# Designing a minibinder for a Methylobacterium LprI family protein

The binder covers a surface formed by helices and a loop that is rich in glycine and polar residues. Beside the loop lies a hydrophobic patch, flanked by glutamates. The target is a lysozyme inhibitor LprI family protein from Methylobacterium, possibly a single domain of it. All structures and binding changes here are computed, and none has been confirmed by measurement.

Target sequence: MDDAEVGLAKAQDARQAKLDPNGRRNLDPAQKAWRRFRDLECQLETGYDAEHPDRNGSIMPMLIEECETAMTERRTRDLTDQLACPGGDMSCER

Starting binder, 71 residues: MNAHMDRLLRFVEEQFEKVKAAGGKGKEDLFLDISNFLYVLKKKADSLSDDEIRYYTRRAIELIEEAKKIS

Predicted starting complex, target first:
Amino acid sequence: MDDAEVGLAKAQDARQAKLDPNGRRNLDPAQKAWRRFRDLECQLETGYDAEHPDRNGSIMPMLIEECETAMTERRTRDLTDQLACPGGDMSCER
Amino acid sequence: MNAHMDRLLRFVEEQFEKVKAAGGKGKEDLFLDISNFLYVLKKKADSLSDDEIRYYTRRAIELIEEAKKIS
């Protein structure tokens, strides 16, 4: 299992435990949308070409994995930071 | 120097050794990998020192020149 994915799952579980019922309902769709964004963003960032796969080179899976790992680690930190500011405090992001 | 760029450089160096051992088979794919390495270097340039940029650029050029010598 990817260590970054394990870390994200732990952060998501921790955030879910601190949320009220409405927040819990919102977390799963937000994570699904973020995961779709991550996949698309890493295709954009690496220059992945699905229509001409012979142009990607053997390094492309590594570039994609490293991009996805970095974005996953950032998301993990974002979810953890939201634990510190779970309410509507204007000085914290929700 | 930079752990991410070092990992990418090692991957490209490994591909070079495979192409060399195969008598040049896969050389086109190797040039694509070097091109992608340089693309990543360009995108990360703002986060790297001038010395790091010079080092990774020099290594890429050396690999290109060595790959051209393979049959």

The target's loop includes N56, G57 and S58, and its hydrophobic patch comprises I59, M60, M62 and L63. The binder meets them with its first two helices. Each design is compared with the parent sequence, meaning the best one so far. Edits always refer to the binder.

1. In the binder's second helix, L32 rests against target R55 and G57, while D33 hydrogen-bonds to the backbone of target S58 and I59. Is L32->I with D33->E predicted to be neutral for binding? Result: No, it is strongly detrimental, and the parent sequence stays. The variant cannot be placed reliably on the target. Glutamate may be too long for those backbone bonds, though isoleucine's branching could also matter.

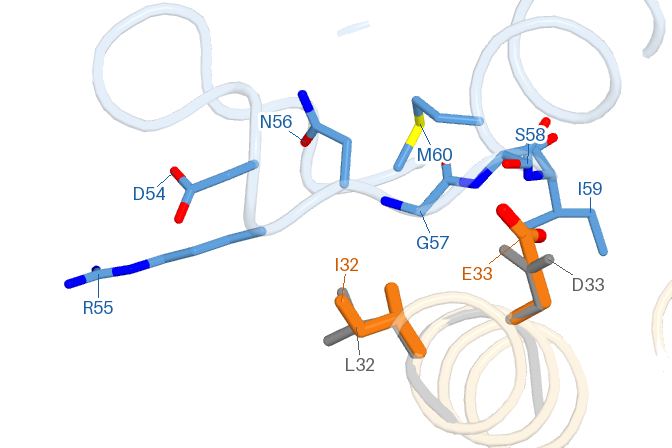
D33->E and L32->I overlaid on the parent's pose by target R55 to I59, with old side chains gray, new ones orange and target residues blue. These views use one predicted model apiece and draw its polar contacts as dashes; a bond that most other predictions lack is treated as absent in the text.

2. Binder L8, in the first helix, touches target M62 and L63, and binder D29, in the second, hydrogen-bonds to target S58. Say we engineered in L8->Q and D29->V. Is the prediction gain, loss or no real change? Result: Gain, and this becomes the parent sequence. Q8 keeps L63 and hydrogen-bonds to target E66, while binder H4 loses its bond there. V29 touches only G57, and binder D33 gains a bond to S58. Either the new polar contact or shedding a charge near an acidic target could help.

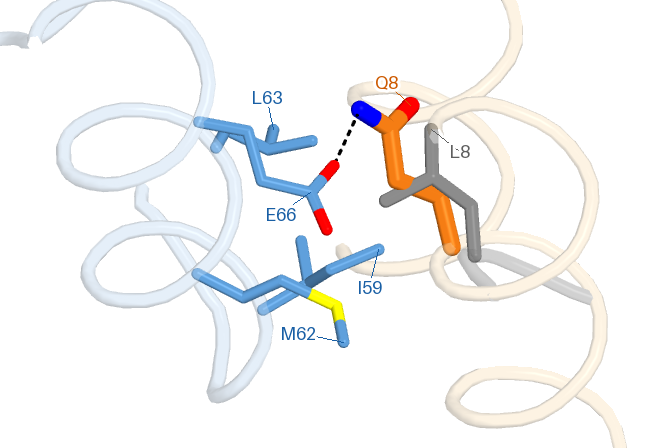
L8->Q beside target M62, L63 and E66.

3. Binder D33 bonds to target S58 and I59, and binder K43, further along the second helix, forms a salt bridge with target E45. Is predicted binding lost with D33->N and K43->R? Result: Yes, it declines sharply, and neither edit is kept. No dependable complex emerges. Arginine preserves the positive charge, so suspicion falls on position 33, but the pair cannot settle this.

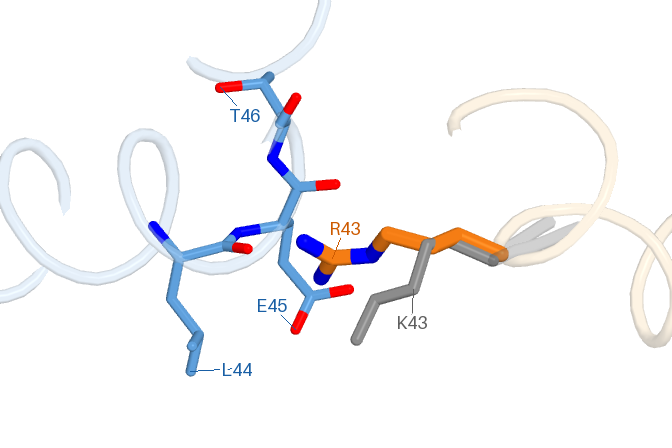
K43->R overlaid on the parent's pose near target L44, E45 and T46.

4. Binder D33 accepts hydrogen bonds from the backbone of target S58 and I59. Answer with up, down or flat: how does D33->N alone affect predicted binding? Result: Down, by a wide margin, so D33 stays. The binding pose becomes uncertain. In this parent sequence, the interface may depend on a charged carboxylate, a stronger acceptor than an amide.

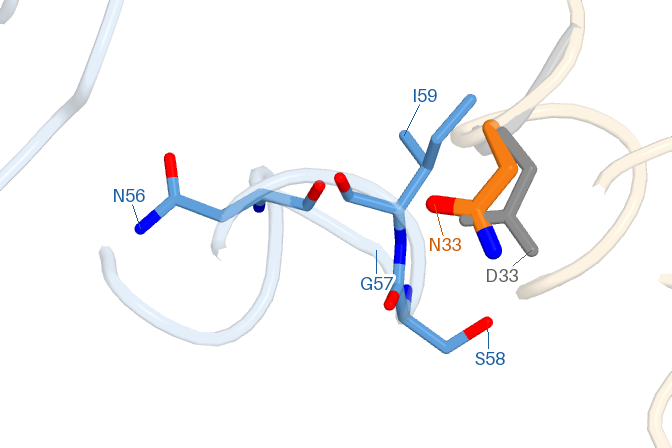
D33->N overlaid on the parent's pose at target G57, S58 and I59.

5. Binder Q8 contacts target L63 and E66, and binder L32 lies against target R55 and G57. If we introduced Q8->W and L32->E, should we expect improvement? Result: No, expect a steep decline. The design finds no convincing pose and is dropped. Tryptophan may crowd the helix contact, or glutamate may be a poor substitute for leucine against the loop.

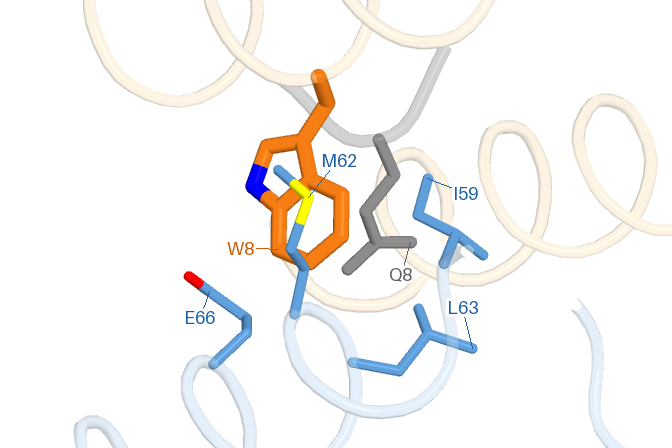
Q8->W near target M62, L63 and E66.

6. In the first helix, binder F11 covers target S58, I59 and M62, while binder V12 only grazes I59. Is F11->M with V12->I neutral in the prediction? Result: No, it is very detrimental and is discarded. No trustworthy arrangement is found. Flexible methionine may not replace the ring's broad surface, although position 12 could share the blame.

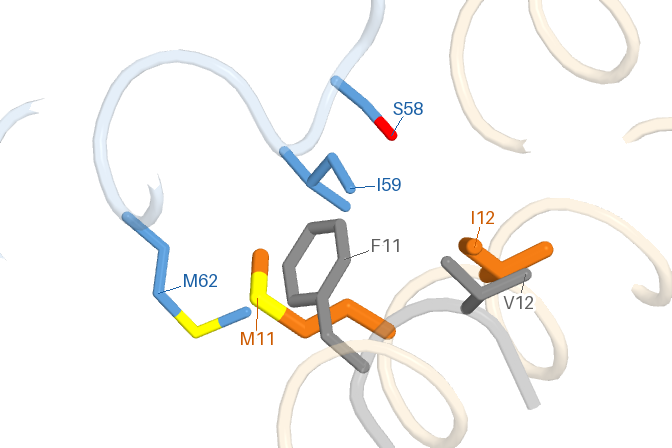
F11->M and V12->I by target S58, I59 and M62.

7. Binder Q8 hydrogen-bonds to target E66, and both it and binder V40, in the second helix, touch target L63. Say we made Q8->L and V40->I. Should we expect gain, loss or no real change? Result: Loss, so the parent sequence stands. L8 regains M62 but cannot bond to E66, and I40 still meets L63. Binder N36 gains contact with target I59 and loses a backbone bond to R55. The lost polar contacts may outweigh the added hydrophobic ones.

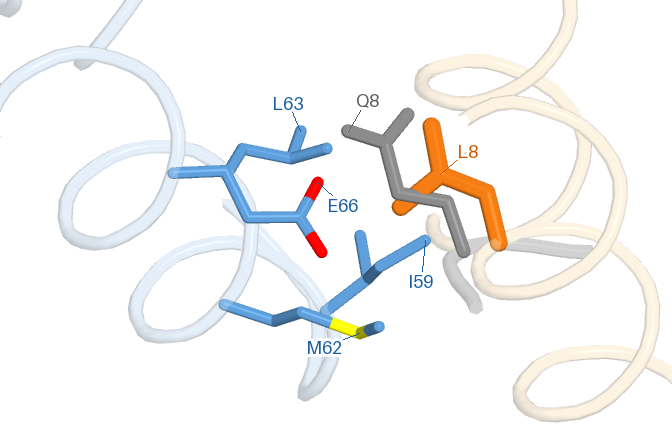
Q8->L facing target M62, L63 and E66.

8. Binder H4, early in the first helix, leans on target E66, and binder L32 on target R55 and G57. Is binding predicted to be lost with H4->E and L32->Y? Result: Yes, it falls heavily, and both edits are rejected. The complex cannot be modelled with confidence. E4 would plausibly repel E66, and tyrosine may be too bulky for the loop.

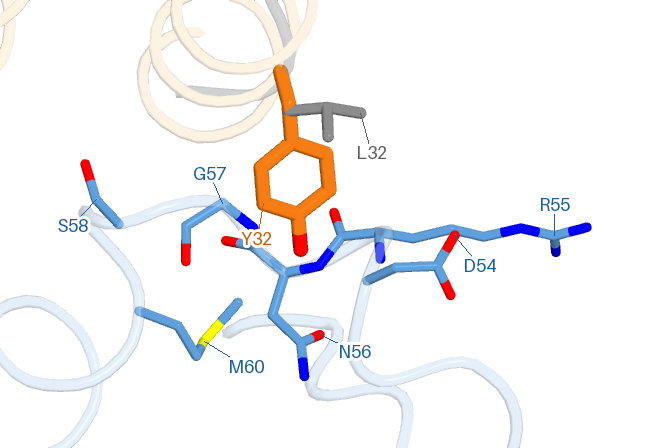
L32->Y overlaid on the parent's pose near target R55, N56 and G57.

9. Binder Q8 touches target L63 and hydrogen-bonds to E66. Up, down or flat: what does Q8->P do to predicted binding? Result: Up, giving a new parent sequence. P8 keeps L63 without the E66 bond, which is therefore dispensable. Binder R7 now reaches target M62, while binder N36 touches I59 and shifts a backbone bond from N56 to G57. Proline usually strains a helix, but here its compact ring may let the neighbors settle better.

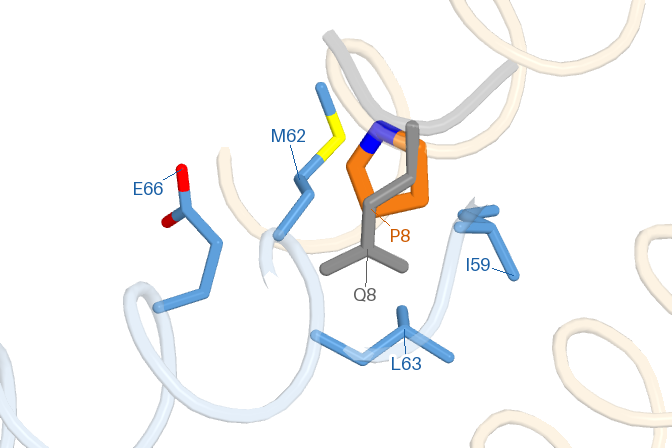
Q8->P next to target M62, L63 and E66.

10. Binder P8 sits on target L63, and binder K43 pairs with target E45. With P8->T and K43->L, should we expect the binder to improve? Result: No, expect a decline, and the edits are set aside. T8 still touches L63, but binder R7 leaves M62. L43 reaches E45 yet cannot form a salt bridge. Losing either that charge pair or proline's shape could explain the drop.

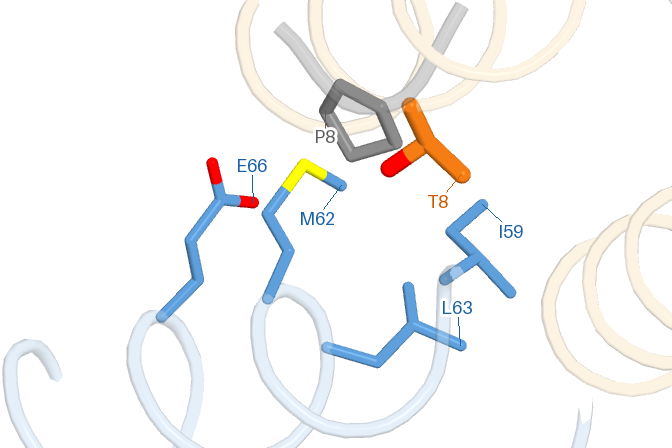
P8->T beside target M62, L63 and E66.

11. Binder V12 brushes target I59, while binder N36, in the second helix, bonds to the backbone of target G57 and touches I59 and M60. Is V12->E with N36->L computed to be neutral? Result: No, it is severely detrimental and goes no further. The pose is unreliable. Leucine's side chain cannot hydrogen-bond to the loop, and glutamate would put a charge beside the hydrophobic patch, so either could be responsible.

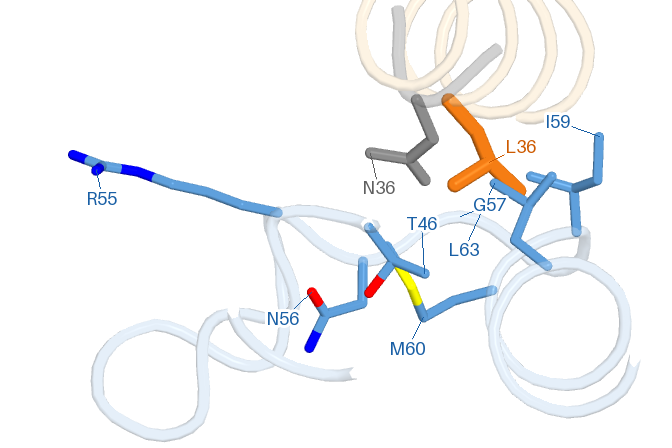
N36->L overlaid on the parent's pose by target G57, I59 and M60.

12. The ring of binder F11 spans target S58, I59 and M62. Say we engineered in F11->I alone. Is gain, loss or no real change predicted? Result: Loss, and a large one, so F11 remains. No credible binding position is found. Hydrophobicity alone seems insufficient, probably because a shorter, branched side chain cannot cover the same surface.

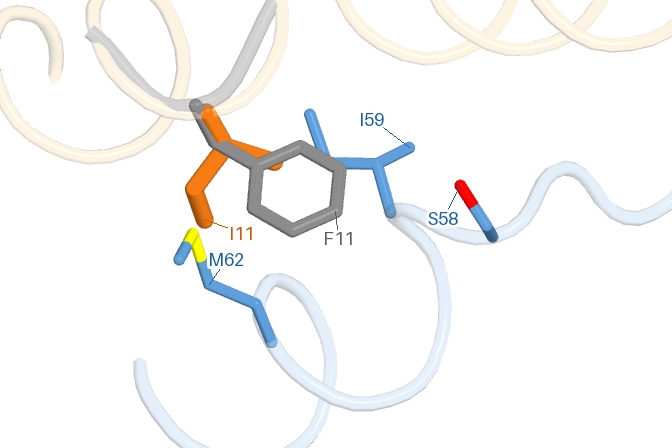
F11->I overlaid on the parent's pose at target S58, I59 and M62.

13. Binder F11 lies over target S58, I59 and M62, and binder L32 meets target R55. Is modelled binding lost with F11->R and L32->P? Result: Yes, it declines, and the parent sequence is retained. R11 keeps I59 and M62 but loses S58, to which binder Q15 now bonds. P32 only skims target D54 to G57. Arginine's long chain may partly stand in for the ring, while proline offers the loop little surface.

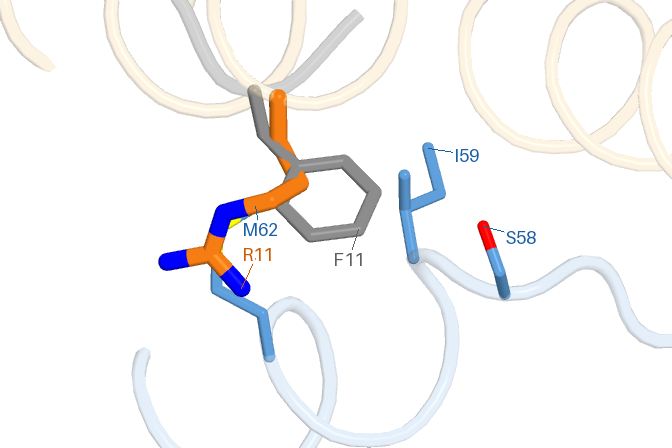
F11->R against target S58, I59 and M62.

14. Binder R7, in the first helix, touches target M62 and forms a salt bridge with E66, and binder V12 lightly meets target I59. Is predicted binding up, down or flat with R7->K and V12->W? Result: Far down, so neither edit is adopted. K7 keeps the salt bridge but loses M62, and W12 makes no lasting target contact. Binder N36 loses I59 and moves its G57 bond to N56. Lysine's shorter reach or tryptophan's bulk may unsettle the fit.

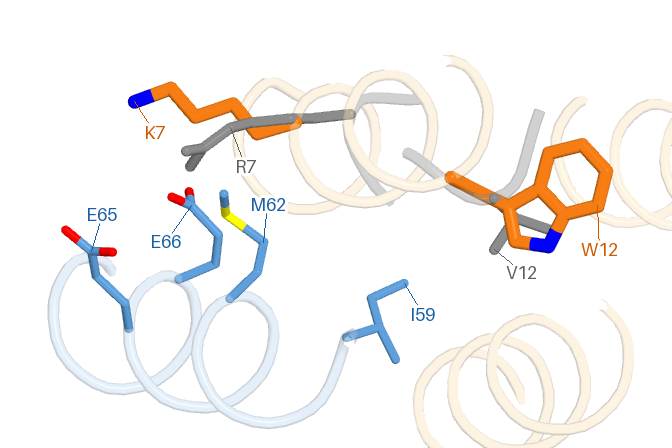
R7->K and V12->W near target I59, M62, E65 and E66.

15. Binder D33 bonds to the side chain of target S58 and the backbone of S58 and I59. If we introduced D33->Q, should we expect improvement? Result: No, expect a major decline, leaving the parent sequence unchanged. The variant has no well-defined pose. Glutamine, like glutamate, has an extra methylene and probably overshoots the backbone.

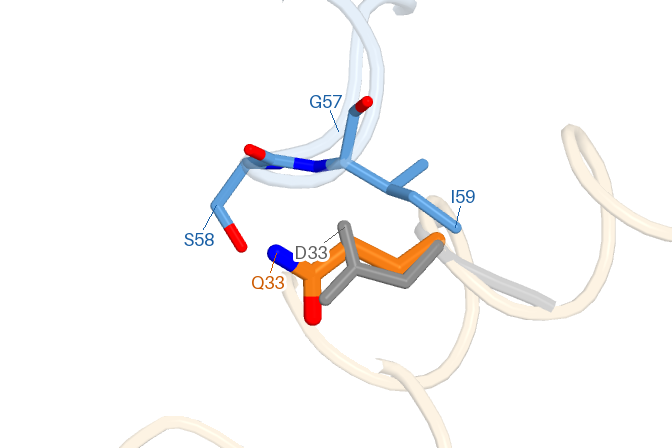
D33->Q overlaid on the parent's pose by target G57, S58 and I59.

16. Binder N36 bonds to target G57 and touches I59 and M60, while its neighbor F37 has only glancing contact with target I59 and L63. Is N36->R with F37->I expected to be neutral? Result: No, it is detrimental and is not carried forward. R36 bonds instead to the backbone of target T46 and G47, and I37 rests on I59. Binder K43 loses its salt bridge to E45. The new bonds apparently fail to repay what is lost.

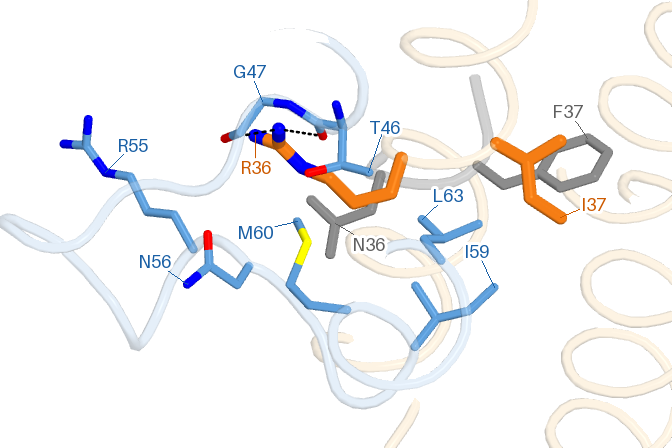
N36->R and F37->I among target T46, G47, I59, M60 and L63.

17. Binder D33 bonds to target S58 and I59, and binder K43 pairs with target E45. Say we engineered D33->N and K43->R into the current parent sequence. Is the prediction gain, loss or no real change? Result: Gain, and both edits enter the parent sequence. N33 and R43 keep their predecessors' contacts, so contacts do not explain the improvement. The same pair fared badly in design 3, whose parent differed only in having Q8. P8 may seat the binder so that a neutral amide suffices at position 33.

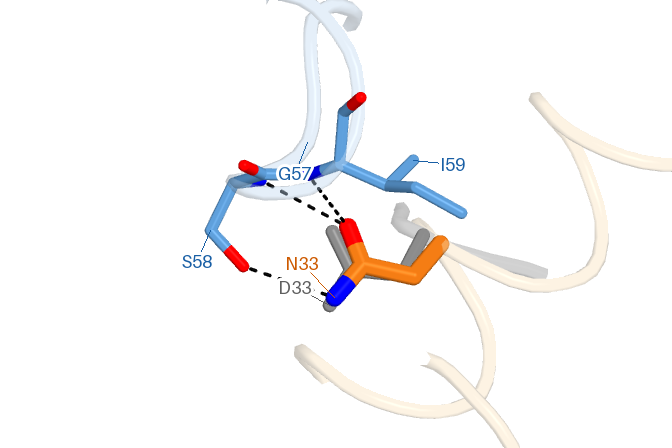
D33->N at target G57, S58 and I59.

18. Binder H4 hydrogen-bonds to target E66 and touches T69 and A70, while binder L32 contacts target R55 and G57. Is predicted binding lost with H4->F and L32->N? Result: Yes, it declines, and the parent sequence stays. F4 touches target E66 and C67 without a hydrogen bond. N32 bonds to the backbone of target D54, and binder N33 loses contact with G57. Giving up either histidine's bond or leucine's cover of the loop may be the cost.

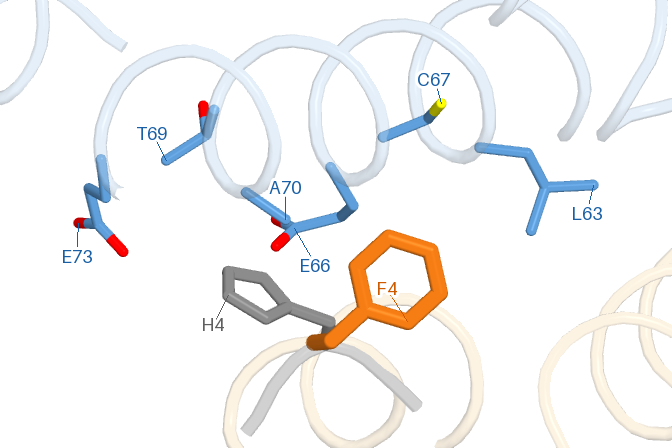
H4->F near target E66, C67, T69 and A70.

The best overall is design 17, which carries L8->P, D29->V, D33->N and K43->R. It is predicted to bind far better than the starting binder, with a confidently modelled interface.

Final sequence: MNAHMDRPLRFVEEQFEKVKAAGGKGKEVLFLNISNFLYVLKRKADSLSDDEIRYYTRRAIELIEEAKKIS

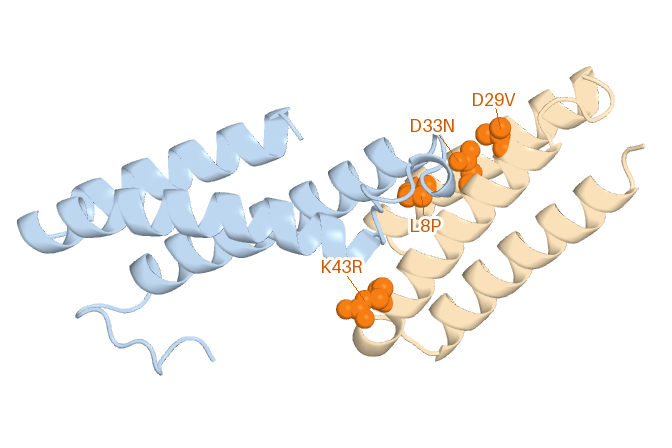
The final complex, with the target pale blue, the binder pale orange and side chains that differ from the start as orange spheres.

On the target's hydrophobic patch, the predictions favor an aromatic ring at binder position 11, compact proline at 8 and valine at 40. At the loop, they favor a short hydrogen-bond acceptor at 33: aspartate, or asparagine when P8 and R43 are present. They also favor leucine at 32 and asparagine at 36, though both were only ever changed alongside other edits. Around the rim, they favor binder H4 bonding to target E66, R7 pairing with E65 and E66, and a positive side chain at 43 facing E45.

The clearest edits to avoid are a longer side chain at 33 and isoleucine at 11. Paired edits also caution against acid at 4, charge or bulk at 12, and loss of the charge at 43. An edit that fares badly in one parent sequence can still be favored in another.